Client: The target is the control of competence regulator ComK, YlbF/YmcA, from Oscillospiraceae, possibly just one domain of it.

Target sequence: MDVIKLTRELGKAIQEDDNYKLFTAAKEKADSDAGLQDLIGKFNLKRMDMSNAVSSQEPDQEKLEALDKELKELYDTVMKNPTMIEFNATKKAVDNMMNFINQILTASINGEDPFTVEEATHECSGSCGSCGGCH

Starting binder: NRKERKKEAKKSFKESEKSIKELIKRIIAAKIELKKIDDDDDDDSKKKKKKIKKKIKTLVKIAINNFRMGIFMFWLYMNFPGN

Consultant: Every structure and binding effect here is a computational prediction, not a measurement.

Client: The first trial makes the binder substitutions Ser12→Phe, Ile62→Arg, Ile71→Leu and Phe72→Tyr. On the target, Ser12 hydrogen-bonds to Arg47, Ile62 touches Met50, Leu64 and Asp68, and Phe72 touches Phe43, Tyr75 and Met79. Ile71 has no regular partner. Are they worth keeping?

Consultant: No, predicted binding declines sharply, and no reliable placement emerges. Three contacting side chains change at once, so none can be singled out.

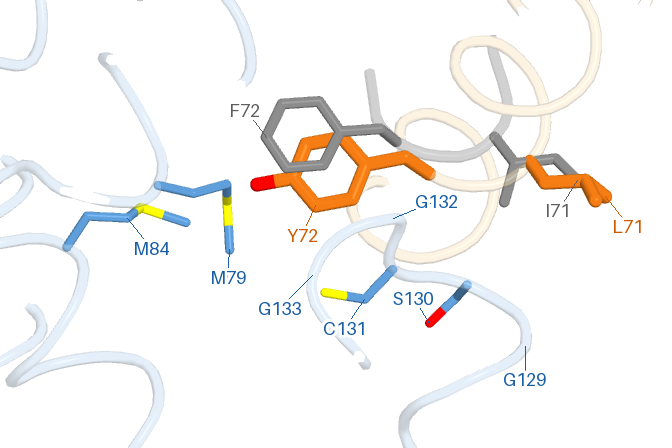
Phe72→Tyr and Ile71→Leu overlaid on the parent's pose near target Met79 and Met84, with old side chains gray, new ones orange and target residues blue. Each close-up shows one of several predicted models, with close polar atoms joined by dashes; the text follows the consensus of the predictions, so the two can differ.

Client: Next come Lys18→Ser, Gly70→Thr, Met73→His and Trp75→Arg. Lys18 grazes target Ser55, and Gly70 target Arg47. Met73 lies against the target's Ile40, Phe43, Asn44 and Arg47, and Trp75 against its Met84, Phe87 and Lys91. Weaker or stronger?

Consultant: Much weaker, by prediction, with no trustworthy pose. Putting polar groups against largely greasy surfaces may be the cause, though no substitution is isolated.

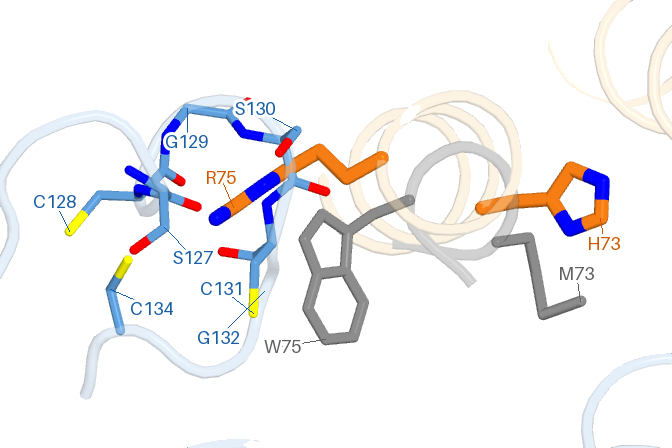
Trp75→Arg and Met73→His overlaid on the parent's pose, with target Cys128, Ser130 and Cys131.

Client: Take Ile62→Leu, Phe72→Tyr and Phe80→Ile. The first two sit in the second helix with the partners already described, and loop residue Phe80 touches target Ala30, Met84 and Phe87. Does this retain, exceed or fall short of the parent sequence's binding?

Consultant: It is predicted to fall far short, with no dependable pose. Both variants carrying Phe72→Tyr fare badly, so a hydroxyl may be unwelcome there, but both also alter Ile62.

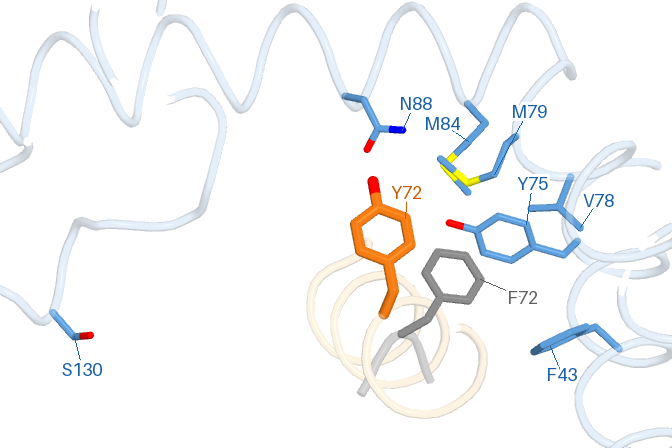
Phe72→Tyr with target Phe43, Tyr75, Val78 and Met79.

Client: Leu23, in the binder's first helix, rests on target Val54. In which direction does Leu23→Lys push binding?

Consultant: Steeply downward in the prediction, and the binder's placement becomes uncertain. A charged side chain probably makes a poor cover for valine's nonpolar surface.

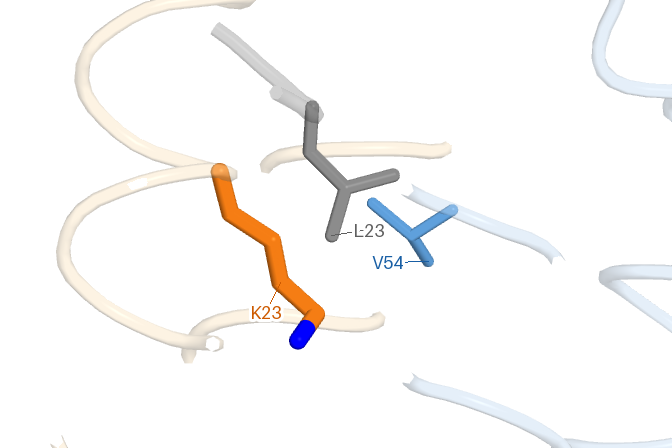
Leu23→Lys beside target Val54.

Client: Met69, in the second helix, touches target Phe43, Leu71 and Lys72. Is Met69→Tyr predicted to be an improvement?

Consultant: Yes, an improvement, and it joins the parent sequence. The tyrosine keeps target Phe43 and Leu71 and trades Lys72 for Arg47 and Tyr75. Binder Lys61 also gains a salt bridge to target Asp68, and binder Phe72 reaches target Val78. A broad ring plausibly fills this aromatic patch better than flexible methionine.

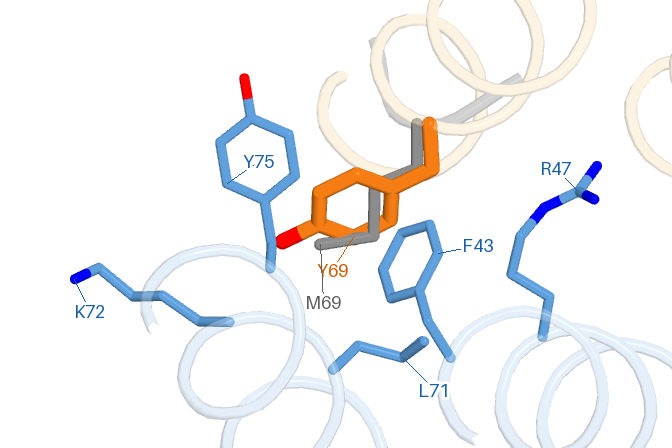
Met69→Tyr among target Phe43, Arg47, Leu71, Lys72 and Tyr75.

Client: Would Leu23→Asp, again opposite target Val54, be worth keeping?

Consultant: No, predicted binding declines. Aspartate still touches Val54, but binder Glu22 loses that contact, while binder Thr58 picks up target Gln61. Either charge appears to suit position 23 poorly.

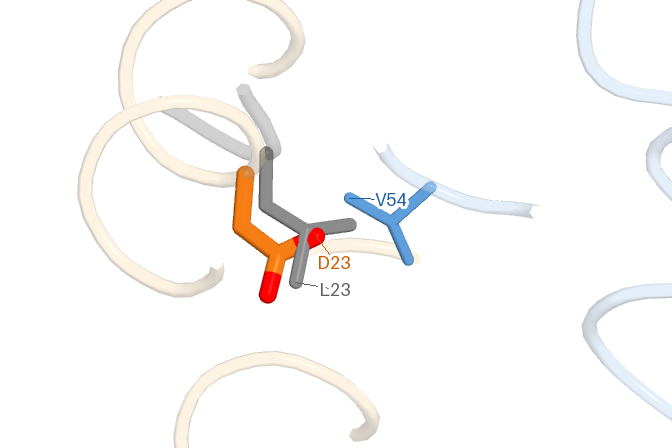
Leu23→Asp beside target Val54.

Client: Glu15, in the first helix, hydrogen-bonds to target Ser51. Weaker or stronger with Glu15→Arg?

Consultant: Neither, as modelled, so glutamate stays. Arginine gives up the hydrogen bond and lies against target Met48 and Ser51, near the like-charged Arg47. The added packing may offset those costs.

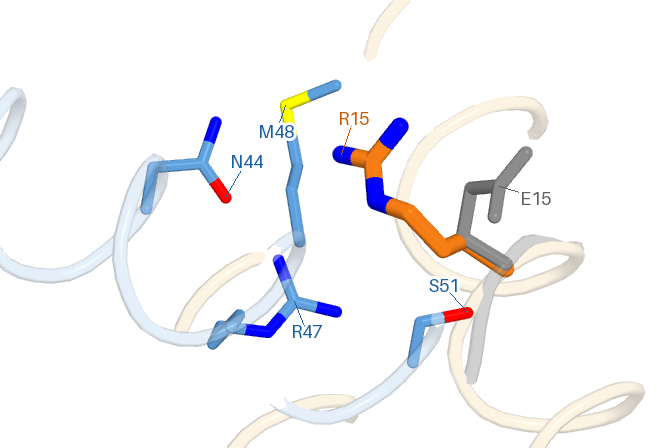
Glu15→Arg with target Asn44, Arg47, Met48 and Ser51.

Client: How does Leu23→Ile, facing target Val54, compare with the parent sequence?

Consultant: It retains the predicted binding without bettering it, so leucine stays. Isoleucine also covers Val54, suggesting that a medium aliphatic side chain matters more than where it branches.

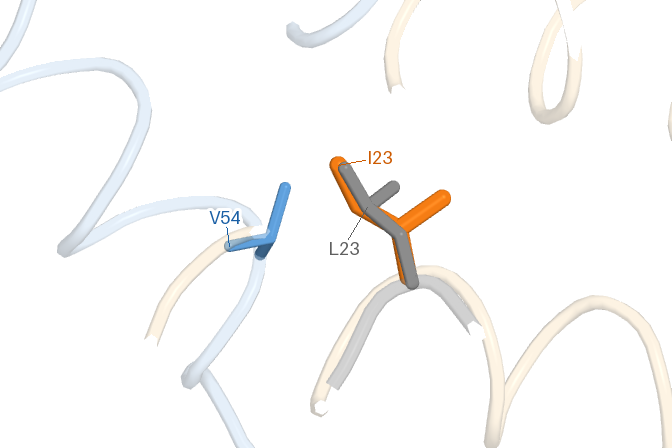
Leu23→Ile beside target Val54.

Client: Consider Arg26→Leu, Trp75→Tyr and Pro81→Val. On the target, Arg26 hydrogen-bonds to Val54's backbone and touches Pro59, Trp75 touches Met84 and Phe87, and Pro81 touches Asp31. Which way does binding move?

Consultant: Upward in the prediction, and all three are carried forward. Leu26 keeps only target Pro59, and Val81 meets target Ile40. The binder's new Tyr75 lies against target Phe87 and Lys91 and hydrogen-bonds to Asn88. A ring with a polar tip may suit that mixed surface, but the credit belongs to the set.

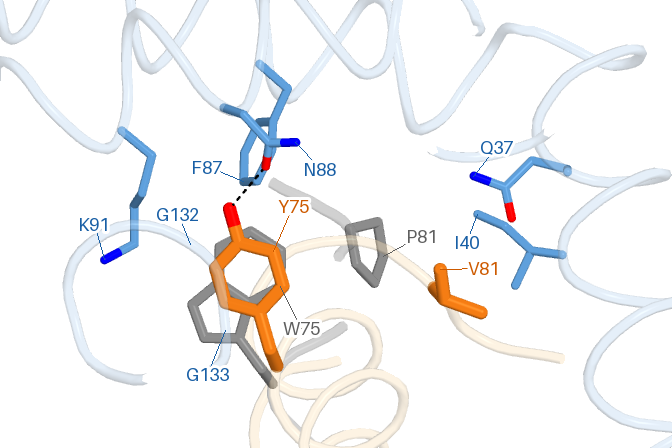
Trp75→Tyr and Pro81→Val with target Ile40, Phe87, Asn88 and Lys91.

Client: Now Asn65→Gln, Tyr69→Phe and Leu76→Gln. Asn65 hydrogen-bonds to target Asp68, Tyr69 touches target Phe43, Leu71 and Tyr75, and Leu76 touches target Ile40 and Met84. Is this an improvement?

Consultant: No, a large predicted step backward, without a reliable pose. Polar glutamine between two greasy residues is one suspect, though the lost hydroxyl or the longer side chain at 65 could contribute.

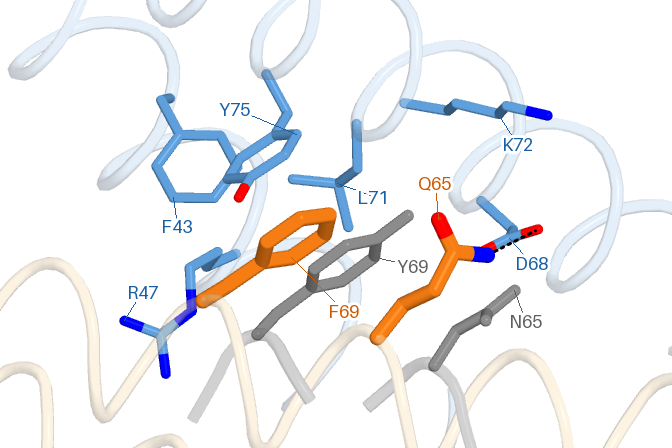
Tyr69→Phe and Asn65→Gln with target Phe43, Asp68, Leu71, Lys72 and Tyr75.

Client: Binder Ile37 sits in a loop with no lasting target contact. Is Ile37→Val worth adopting?

Consultant: Not especially; predicted binding barely changes, and it is left out. Valine also stays clear of the target.

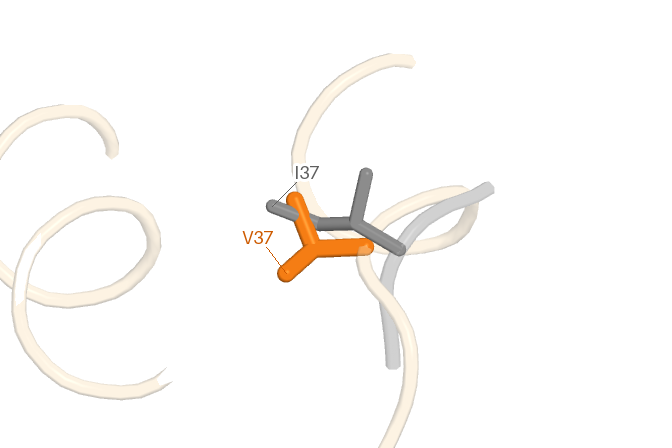
Ile37→Val, with no target residue close enough to draw.

Client: What about Lys55→Arg, Arg68→Gln and Asn83→Tyr? Lys55 touches target Gln61, Arg68 has no regular partner, and Asn83 brushes target Gln37. Weaker or stronger?

Consultant: Neither, by prediction, so the parent sequence stands. Arg55 and Tyr83 keep the same partners, and Gln68 skims target Tyr75. The binder's tail gains some contacts and loses others, with Val81 replacing Phe80 on target Ala30, and these may cancel out.

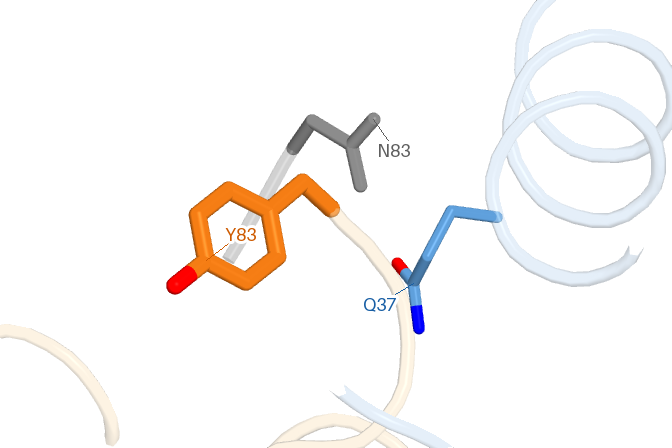
Asn83→Tyr near target Gln37.

Client: Binder loop residue Asp40 has no consistent target partner. Does Asp40→Ser retain, exceed or fall short of the parent sequence's binding?

Consultant: It retains it, as computed, and is not adopted. Serine finds no partner either, so this charge seems unimportant to the interface.

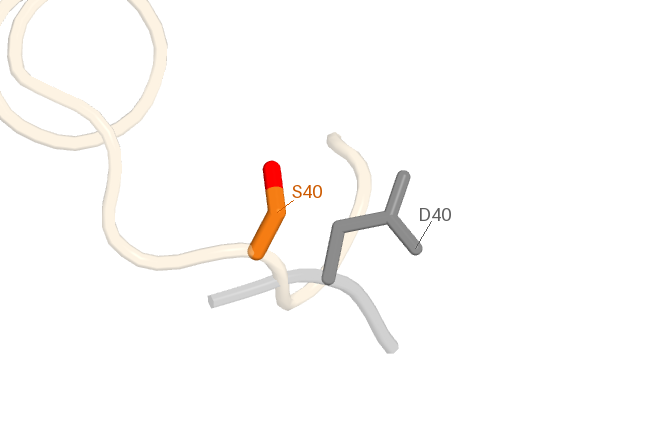
Asp40→Ser, with no target residue within drawing range.

Client: Take Leu23→Phe, Leu59→Tyr, Leu76→Glu and Asn83→Tyr. On the target, Leu23 touches Val54, Leu59 touches Gln61, Leu76 touches Ile40 and Met84, and Asn83 grazes Gln37. Where do they push binding?

Consultant: Far downward in the prediction, leaving no credible pose. Tyr83 is tolerated in an earlier trial, which points toward the others. Position 76 again turns polar against a greasy surface, but the two bulky rings replacing leucines could also be responsible.

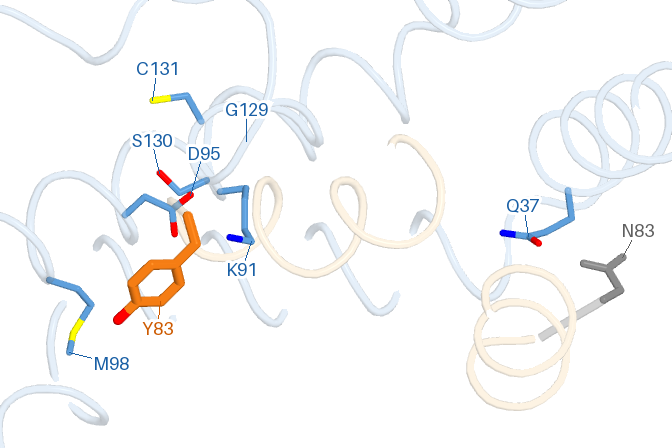
Asn83→Tyr overlaid on the parent's pose, with target Gln37, Lys91, Asp95 and Met98.

Client: Asn66, in the second helix, only just reaches target Met50. Is Asn66→Met an improvement?

Consultant: No, it is predicted to be roughly equal, so asparagine stays. Methionine settles against target Arg47 and Met50, but the extra contact brings no evident gain.

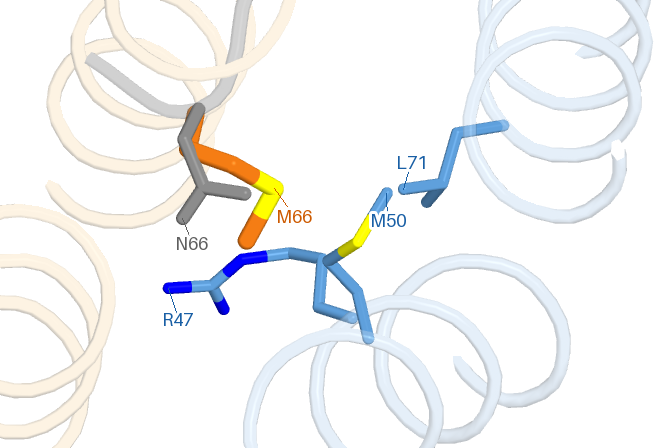
Asn66→Met with target Arg47, Met50 and Leu71.

Client: Next are Ser19→Val, Lys54→Ala, Leu59→Asn and Asn65→Arg. Ser19 hydrogen-bonds to target Ser51, Lys54 has no regular partner, Leu59 touches target Gln61, and Asn65 hydrogen-bonds to target Asp68. Are they worth keeping?

Consultant: Yes, predicted binding improves, and all four enter the parent sequence. Val19 nestles against target Met50, Ser51 and Val54, Asn59 hydrogen-bonds to target Gln61, and Ala54 remains out of contact. Arg65 forms a salt bridge with target Asp68, which binder Lys61 gives up, and lies against the like-charged target Lys72. Binder Ile62 and Phe72 lose target Leu64 and Phe43, respectively. Better matching of greasy and polar partners may outweigh the losses, though individual contributions are unknown.

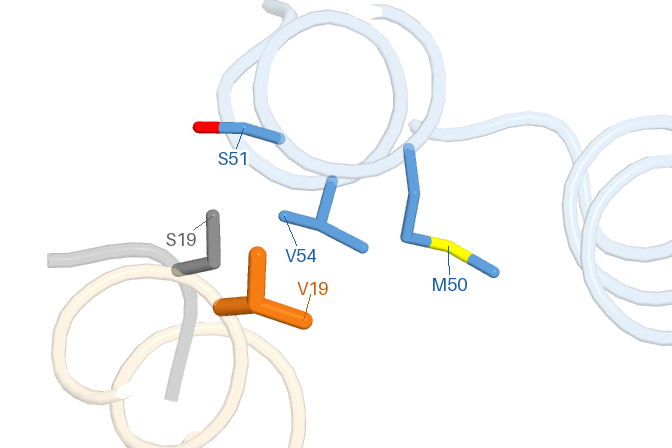
Ser19→Val with target Met50, Ser51 and Val54.

Client: Binder loop residue Asp42 makes no lasting target contact. Weaker or stronger with Asp42→Ala?

Consultant: Neither, as modelled, so aspartate stays. Alanine also misses the target. Binder Phe80 gains contact with target Lys27 and Asp31, with no apparent benefit.

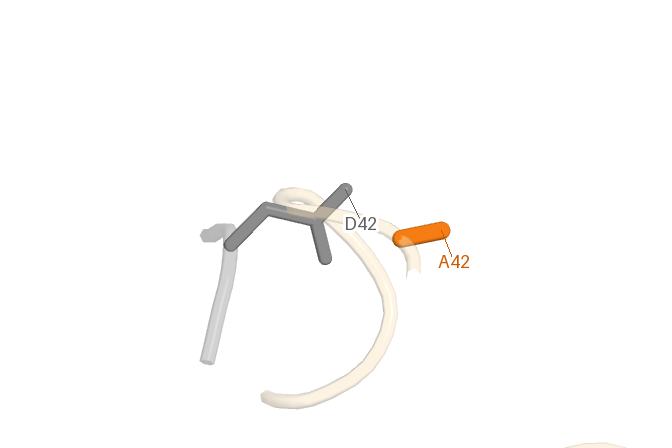
Asp42→Ala, with the parent binder overlaid on the new pose and no target residue close enough to draw.

Client: Which design is best overall?

Consultant: The one combining Ser19→Val, Arg26→Leu, Lys54→Ala, Leu59→Asn, Asn65→Arg, Met69→Tyr, Trp75→Tyr and Pro81→Val. It is predicted to bind far better than the start, and its modelled interface is reliable.

Final binder: NRKERKKEAKKSFKESEKVIKELIKLIIAAKIELKKIDDDDDDDSKKKKKKIKAKIKTNVKIAIRNFRYGIFMFYLYMNFVGN

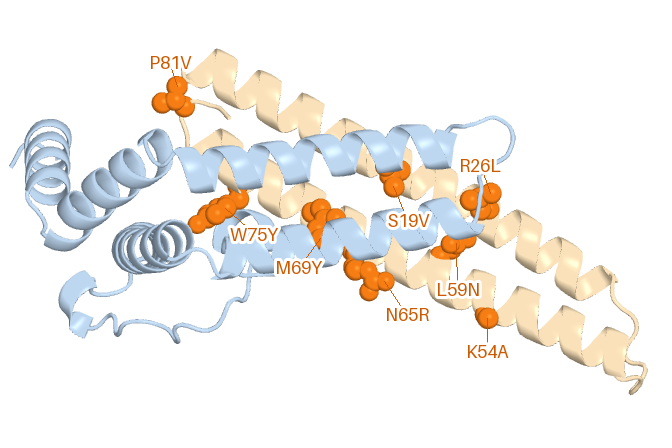
The final complex, with the target pale blue, the binder pale orange and side chains that differ from the start as orange spheres.

Client: What does this target want from a binder?

Consultant: The predictions favor aromatic and nonpolar side chains along the binder's second helix and tail. Tyr69, Phe72, Met73, Leu76 and Phe80 cover a target surface that includes Ile40, Phe43, Leu71, Tyr75, Met79, Met84 and Phe87. Tyrosine at 69 has the clearest support, since it helps on its own. In the first helix, the predictions favor aliphatic residues: leucine or isoleucine at 23 over target Val54 and, on evidence from combined substitutions, valine at 19 and leucine at 26.

Around these, the best design pairs polar groups: binder Ser12 and Ser16 with target Arg47, binder Asn59 with target Gln61, binder Arg65 with target Asp68, and binder Tyr75 with target Asn88.

The predictions argue against either charge at binder position 23. Less certainly, because those substitutions come in groups, they argue against polar replacements at 73 and 76, arginine at 75, and disturbing Ile62 and Phe72 together. The substitutions tried at loop positions 37, 40 and 42 offer no predicted gain.